# Minibinder variants against signal peptidase I

The target was signal peptidase I from an Armatimonadota bacterium.

Target sequence: MRWRRWLYFAGAVLAVRALNPASIAVVEGHSMEPTLRNGQLFVVDRLRYRLAPVSRGDVIAFRHGHDIYVKRVVALGGETVWLLVRPATQSVELIEPPLVRPLRRATARHPSLGYLERQVVPQGHVFVVGDHRRVSYDSRDFGPVPLAAVSGRAYW

Starting binder: MTLDEFLDRLPNDPSLTDDDLREILRGVPAEEGARAIVAFLLDNPEHADILDVADEVYDAKEAEEAAQ

Co-folded model of the target and the binder:
């Protein structure tokens, strides 16, 4: 009787390890400040998105190139984002909806400020931005992230 | 008070008025003023109305120049 319970427990442990359900990570950099600070520990939940889809506002871990990034989802597949492209400062800025009309007017008046770009996020992708927008390398730089590249949801 | 100082204080200082901004912008080139205001609004979108104040000042300046 007790021996069979141990087999069930051992089987459950092996199943959890095979699924690789979570890991602990350390924040490197300042792109998610003040939400996550450099050197802060957080948990990556790798099961969350096997159970439910990514939601707007989630903080996710994902692979881009050789690195793992942590950023906030600001738009889902099929949604529209507006970007201010500023060649003079070599920057691309995500525009909150109330600013779209005023900034379209401002850039028409002052072309040196840049121009607005409308982008529809592809299906199967998310648009991610760091909470510390001035220092973050994110979808404004490298475009939407495919869901296949998402490692999991961050918790802290 | 400079434009940068005004914009730094605006979110937390209710004593600042649109007239304060109008006076500051009269002394600032239009493109420089618009650039500073846009940079501020990216972090403070709730203050979008200050672009209307800036446009008012710049329209007035352009009208004065055209009349000469």
């Amino acid at each position: 009787m007790r021996w069979r319970r141990w087999l069930y427990f051992a089987g459950a442990v092996l199943a959890v390890r095979a699924l690789n359900p979570a890991s602990i990570a350390v924040v490197e950099g300042h792109s998610m400040e003040p939400t996550l600070r450099n050197g802060q520990l957080f948990v990556v939940d790798r099961l969350r998105y096997r159970l439910a889809p990514v939601s707007r506002g989630d903080v996710i871990a994902f692979r881009h190139g050789h690195d793992i990034y942590v950023k906030r989802v600001v738009a889902l597949g099929g949604e529209t984002v507006w970007l201010l492209v500023r060649p003079a400062t070599q920057s691309v800025e995500l525009i909150e909806p109330p600013l779209v009309r005023p900034l379209r007017r401002a850039t028409a008046r002052h072309p040196s400020l840049g121009y607005l770009e409308r982008q529809v996020v592809p299906q199967g992708h998310v648009f991610v931005v760091g909470d510390h927008r001035r220092v973050s390398y994110d979808s404004r730089d490298f475009g939407p992230v495919p869901l296949a590249a998402v490692s999991g949801r961050a918790y802290w | 008070m400079t434009l940068d100082e005004f914009l730094d204080r605006l979110p937390n200082d209710p004593s600042l008025t649109d007239d304060d901004l109008r006076e500051i912008l009269r002394g600032v080139p239009a493109e420089e003023g618009a650039r500073a205001i846009v940079a501020f609004l990216l972090d403070n979108p709730e203050h979008a109305d200050i672009l209307d104040v800036a446009d008012e000042v710049y329209d007035a300046k352009e009208a004065e120049e055209a009349a000469q």

All structures and outcomes here are computed predictions, and none has been tested experimentally.

## 1. A30Q, A34D, D55S

In the binder's third helix, A30 grazed target H110 and A34 rested against it; D55, in the fourth, formed salt bridges with target R105 and R109. Replacing all three gave a variant that underperformed the starting design by far in silico. The binder shifted pose, with Q30 disengaged, D34 against target P102 and S55 only brushing P102 and R105. Losing the salt bridges and charging a packing position may both have contributed.

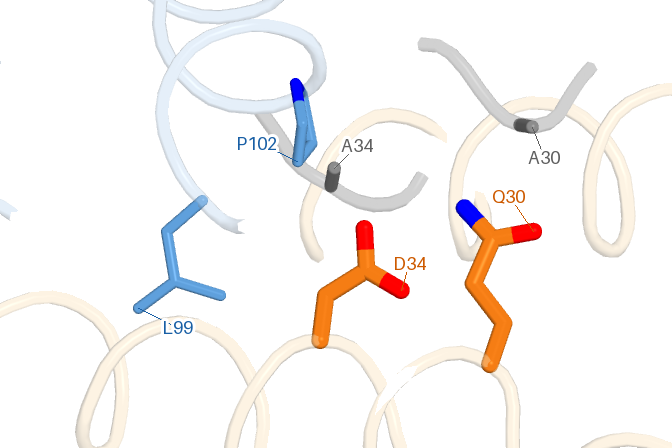
A34D and A30Q with target L99 and P102, the old binder overlaid on the new pose (old side chains gray, new orange, target blue). Only one of the repeated predictions is pictured each time, with dashes for its possible hydrogen bonds; some don't hold up in repeat predictions, and the text doesn't count them.

## 2. A39D

Binder A39, in the third helix, had no lasting contact with the target. The aspartate variant outperformed the starting design in silico and became the current lead. D39 formed a salt bridge with target R86, and binder D43 gained another with target R134. An unused position had probably supplied a complementary charge.

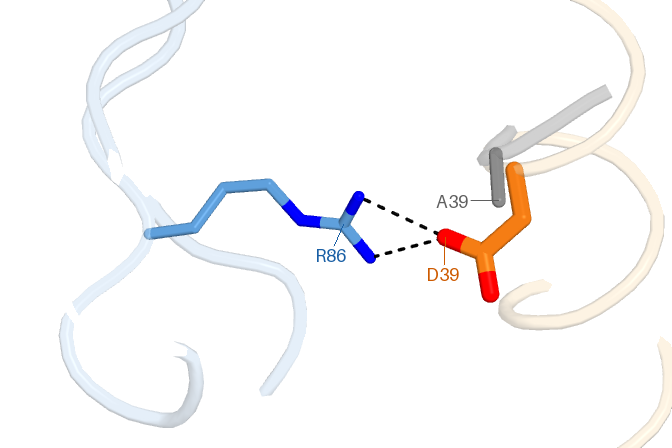
A39D with target R86.

## 3. V38I, L51W, D55W

Binder V38 lay against target L103, L51 against P102 and A106, and D55 paired with R105 and R109. In silico, this variant greatly underperformed the current lead. I38 additionally reached target L113, W51 kept leucine's partners, and W55 lay across R105, A106 and R109. Binder D52 lost its bridge to R105, though D59 gained one. The added bulk may have compensated poorly for disrupted charge pairing.

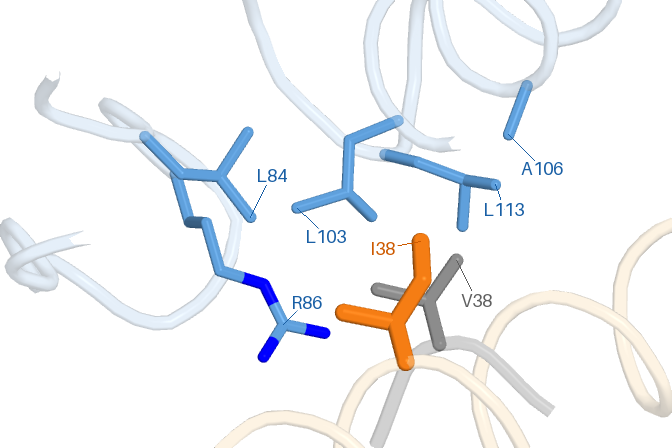
V38I with target L84, R86, L103, A106 and L113.

## 4. A30Y

Binder A30 only skimmed target H110. Tyrosine there underperformed severely in silico. The complex could not be modelled reliably, so crowding by the large ring remained only a possible explanation.

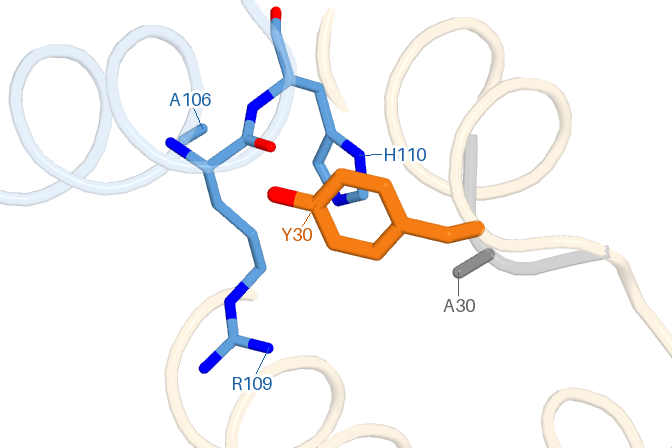
A30Y overlaid on the earlier pose, with target A106, R109 and H110.

## 5. E31Q, A48I, L51W

Binder E31 hydrogen-bonded to target S112, A48 lightly touched P98, L99 and P102, and L51 met P102 and A106. Together the replacements underperformed by a wide margin in silico. Q31 kept its bond, I48 pressed against target L99 and P102, and W51 retained both partners, while binder R35 lost its hydrogen bond to S112. These contacts did little to explain so large a drop.

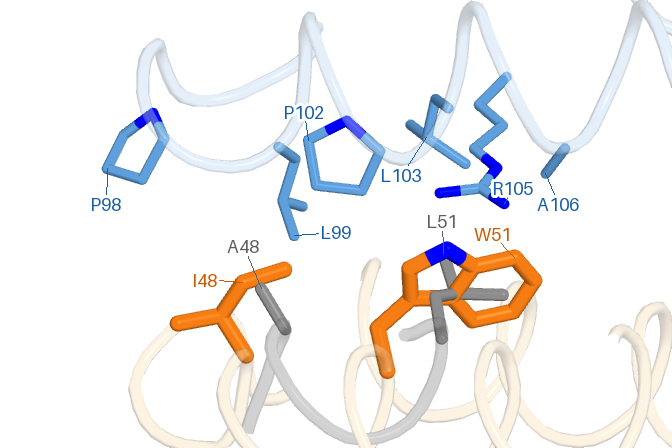
L51W and A48I with target P98, L99, P102, L103, R105 and A106.

## 6. R35Y, L42G, L51F

Binder R35 bonded to target S112 and leaned on L113, L42 met E93, and L51 covered P102 and A106. The result was heavy underperformance in silico. Y35 lay against target R86 and L113, F51 added L103, and G42 lost contact, while binder D39 sat near the like-charged target E93. Repulsion, lost packing and glycine's tendency to weaken helices were all plausible causes.

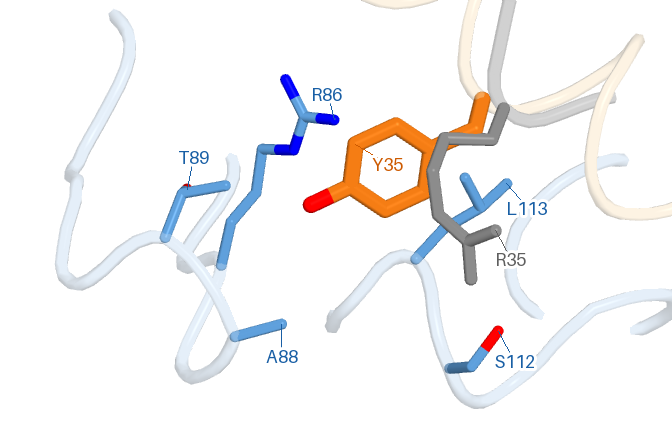
R35Y with target R86, S112 and L113.

## 7. R35V, L41F, E62Q

Binder R35 engaged target S112 and L113, L41 rested on L99, and E62 formed a salt bridge with R109. This combination underperformed the current lead in silico. V35 kept only L113, F41 touched L99 and L103, and Q62 disengaged. New packing, including binder Y58 against target H110, apparently did not offset the lost polar interactions.

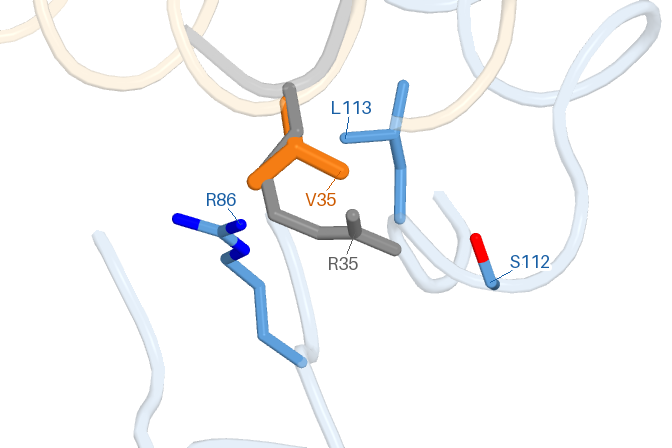
R35V with target R86, S112 and L113.

## 8. L41T, D52K, Y58L

Binder L41 contacted target L99, D52 paired with R105, and Y58 lay along R109. The variant sharply underperformed in silico. T41 still met L99, K52 had no stable partner, and L58 moved to target H110 and L113, while binder A34 and R35 lost their contacts. A positive lysine near R105 was a likely liability, though it was not tested alone.

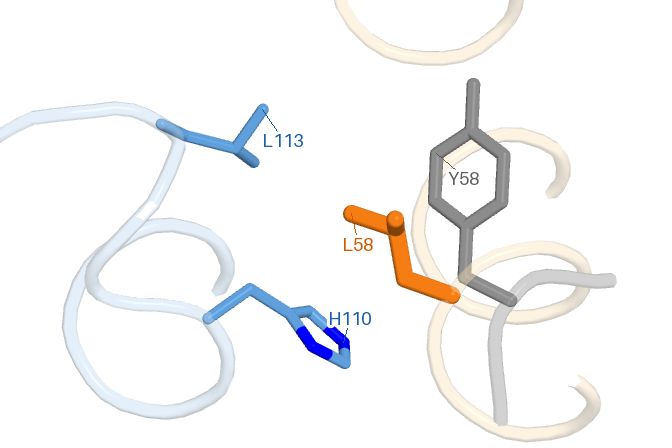
Y58L with target H110 and L113, the old binder overlaid on the new pose.

## 9. L41Y

Binder L41, late in the third helix, sat against target L99. In silico, tyrosine underperformed leucine by far. No dependable binding arrangement emerged; a larger, hydroxyl-bearing ring may have suited this nonpolar spot poorly.

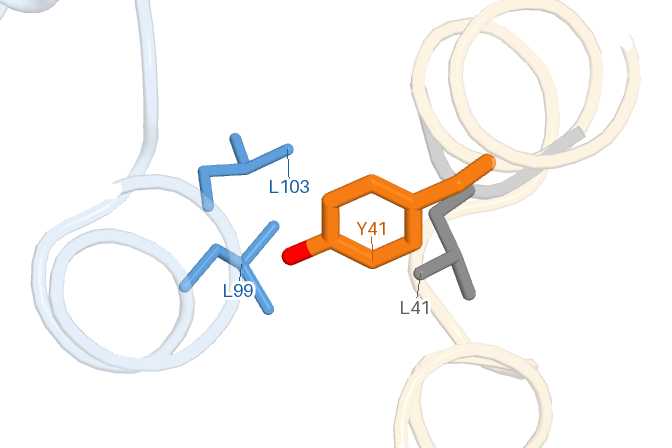
L41Y with target L99 and L103.

## 10. R35E, L41K, Y58A

Binder R35 contacted target S112 and L113, L41 met L99, and Y58 flanked R109. These replacements underperformed badly in silico. E35 kept only L113, and A58 still reached R109. K41 just grazed L99, which binder P45 also stopped packing against, suggesting that a charge had disturbed this hydrophobic patch.

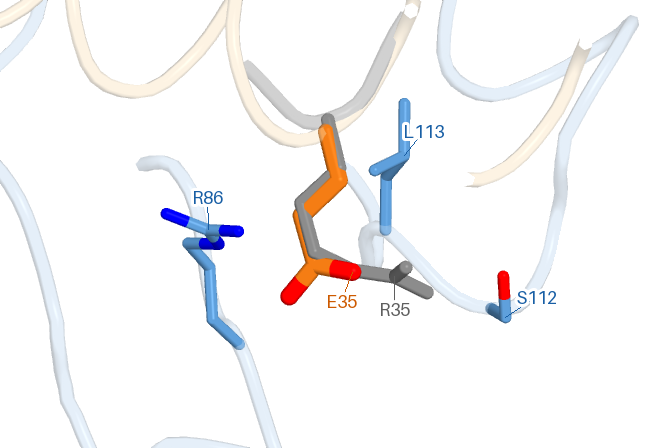
R35E with target R86, S112 and L113.

## 11. D52N

Binder D52, in the fourth helix, formed a salt bridge with target R105. Asparagine matched the current lead in silico, more or less, and was not carried forward. N52 hydrogen-bonded to the same arginine, so a neutral polar partner seemed sufficient here.

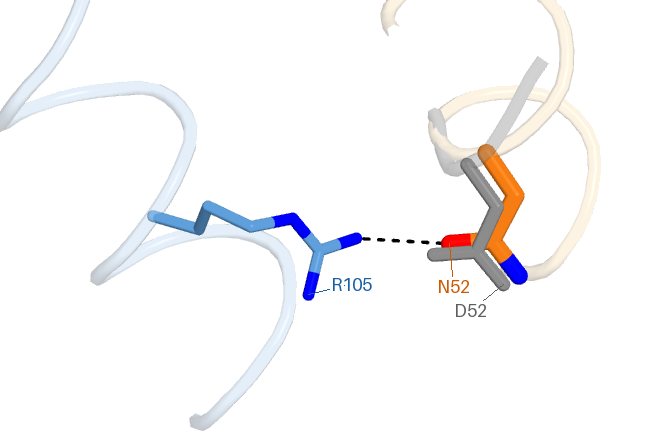
D52N with target R105.

## 12. E31L, A34S, V38L

Along the binder's third helix, E31 bonded to target S112, A34 met H110, and V38 met L103. In silico the variant underperformed dramatically. L31 lay against target H110 and L113, S34 scarcely reached them, and L38 spread across L84, R86 and L103. Binder R35 lost its bond to S112 and D43 its bridge to R134, perhaps because the leucines altered how the helix was seated.

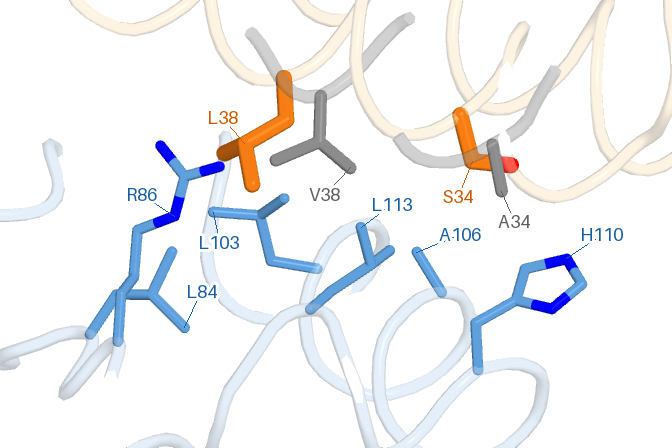
V38L and A34S with target L84, R86, L103, A106, H110 and L113.

## 13. L51V

Binder L51 nestled against target P102 and A106. Valine performed about equally in silico, and the current lead stayed. V51 touched only P102, suggesting that the A106 contact was dispensable.

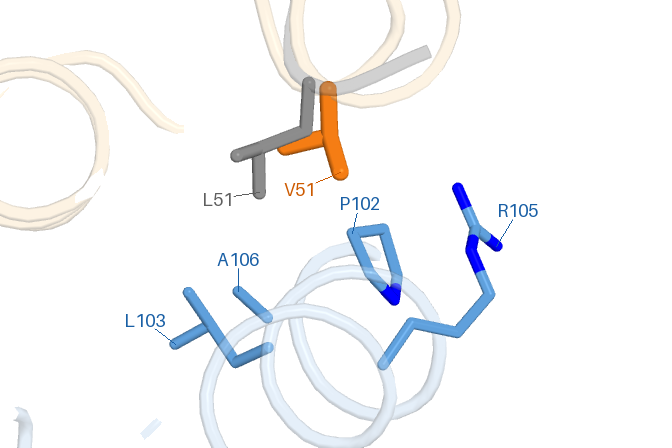
L51V with target P102, L103, R105 and A106.

## 14. A34H, P45F, A48L

Binder A34 met target H110, P45 in the loop touched E96 and L99, and A48 skimmed P98, L99 and P102. Enlarging all three led to severe underperformance in silico. The binder could not be placed with confidence. Crowding or a loop reshaped by losing proline could have been responsible.

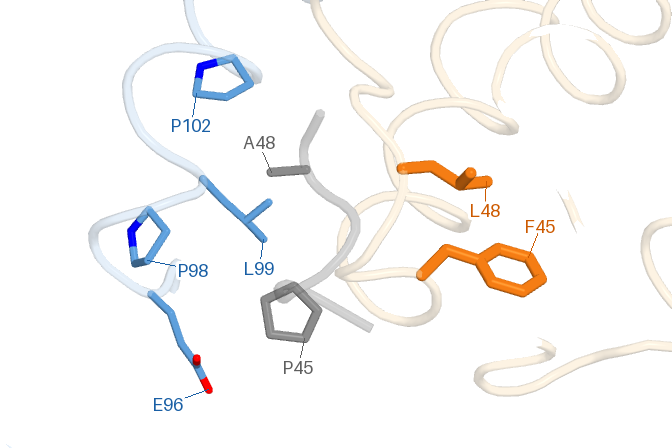
P45F and A48L overlaid on the earlier pose, with target E96, P98, L99 and P102.

## 15. A30V, A34I, Y58F

Binder A30 and A34 bordered target H110, and Y58 lay against R109. This variant ran roughly level with the current lead in silico and was not kept. V30 still grazed H110, I34 reached H110 and L113, and F58 disengaged, while binder E62 lost its bridge to R109. Gains and losses may have cancelled.

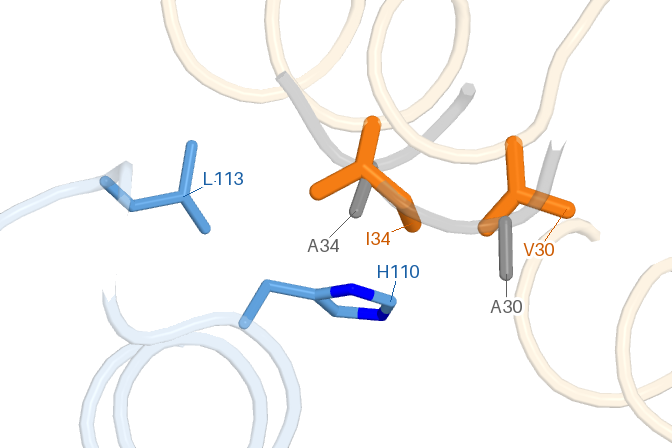
A34I and A30V with target H110 and L113.

## 16. E32L, L51Y, E62D

Binder E32 had no persistent target partner, L51 met target P102 and A106, and E62 paired with R109. The variant outperformed the current lead in silico and took its place. L32 remained uninvolved, Y51 added packing against R105, and D62 kept the salt bridge. Binder L42 gained target L84, while R35 lost its bond to S112. Broader packing with charge pairing preserved may have helped, but no replacement was isolated.

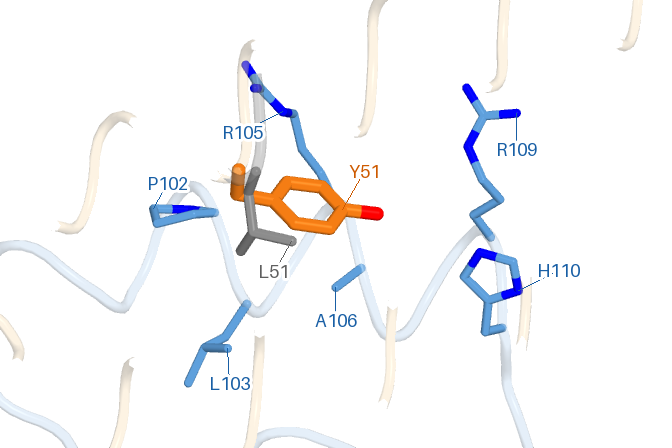
L51Y with target P102, L103, R105, A106, R109 and H110.

## 17. L42W, Y51K, D59S

Binder L42 touched target L84 and E93, Y51 covered P102, R105 and A106, and D59 paired with R109. In silico, these replacements underperformed the current lead by far. No trustworthy complex was obtained. Bulk at 42, a positive charge near R105 and removal of an acid were all possible causes.

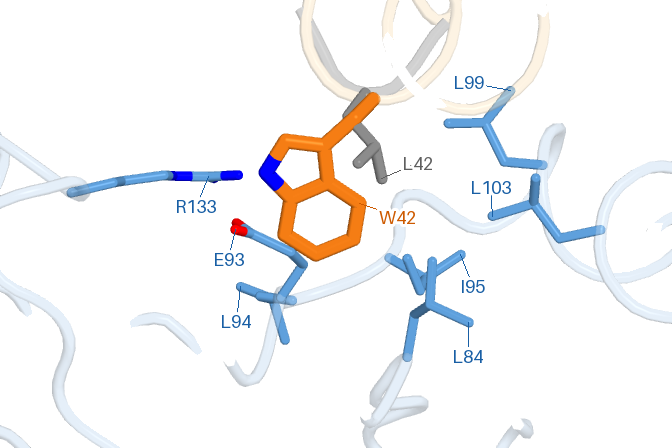
L42W overlaid on the earlier pose, with target L84, E93, I95, L99 and L103.

## The final design

Variant 16 was the best overall, carrying E32L, A39D, L51Y and E62D. It far outperformed the starting design in silico, with a confidently predicted interface.

Final binder: MTLDEFLDRLPNDPSLTDDDLREILRGVPAELGARAIVDFLLDNPEHADIYDVADEVYDAKDAEEAAQ

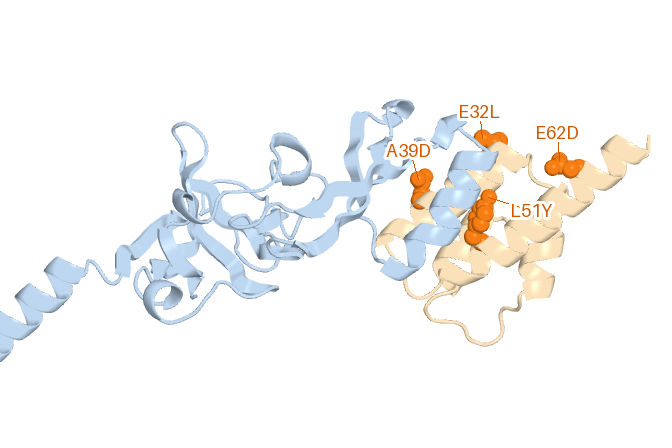
The final complex, with the target pale blue, the binder pale orange and side chains changed from the start as orange spheres.

## What the target wants

The predictions favored acids facing the target's arginines: binder D39 for R86, D52 and D55 for R105, and D55, D59 and D62 for R109. D39 was the only replacement shown to help alone, and position 52 also accepted asparagine.

They also favored moderately sized nonpolar side chains: binder V38 against target L103, L41 and P45 against L99, and L42 against L84 and E93. Near target H110, alanines at binder positions 30 and 34 served, with valine and isoleucine tolerated in combination. Binder E31 supplied a hydrogen bond to target S112. Position 51, over target P102, accepted leucine or valine and held tyrosine in the best design.

The clearest things to avoid were tyrosine at binder position 30 or 41, each strongly disfavored alone. Every replacement of L41 accompanied a decline. Tryptophan at 42, 51 or 55, lysine at 51 or 52, and removal of the acid at 55 appeared only in poorly performing combinations, so their individual costs remained uncertain.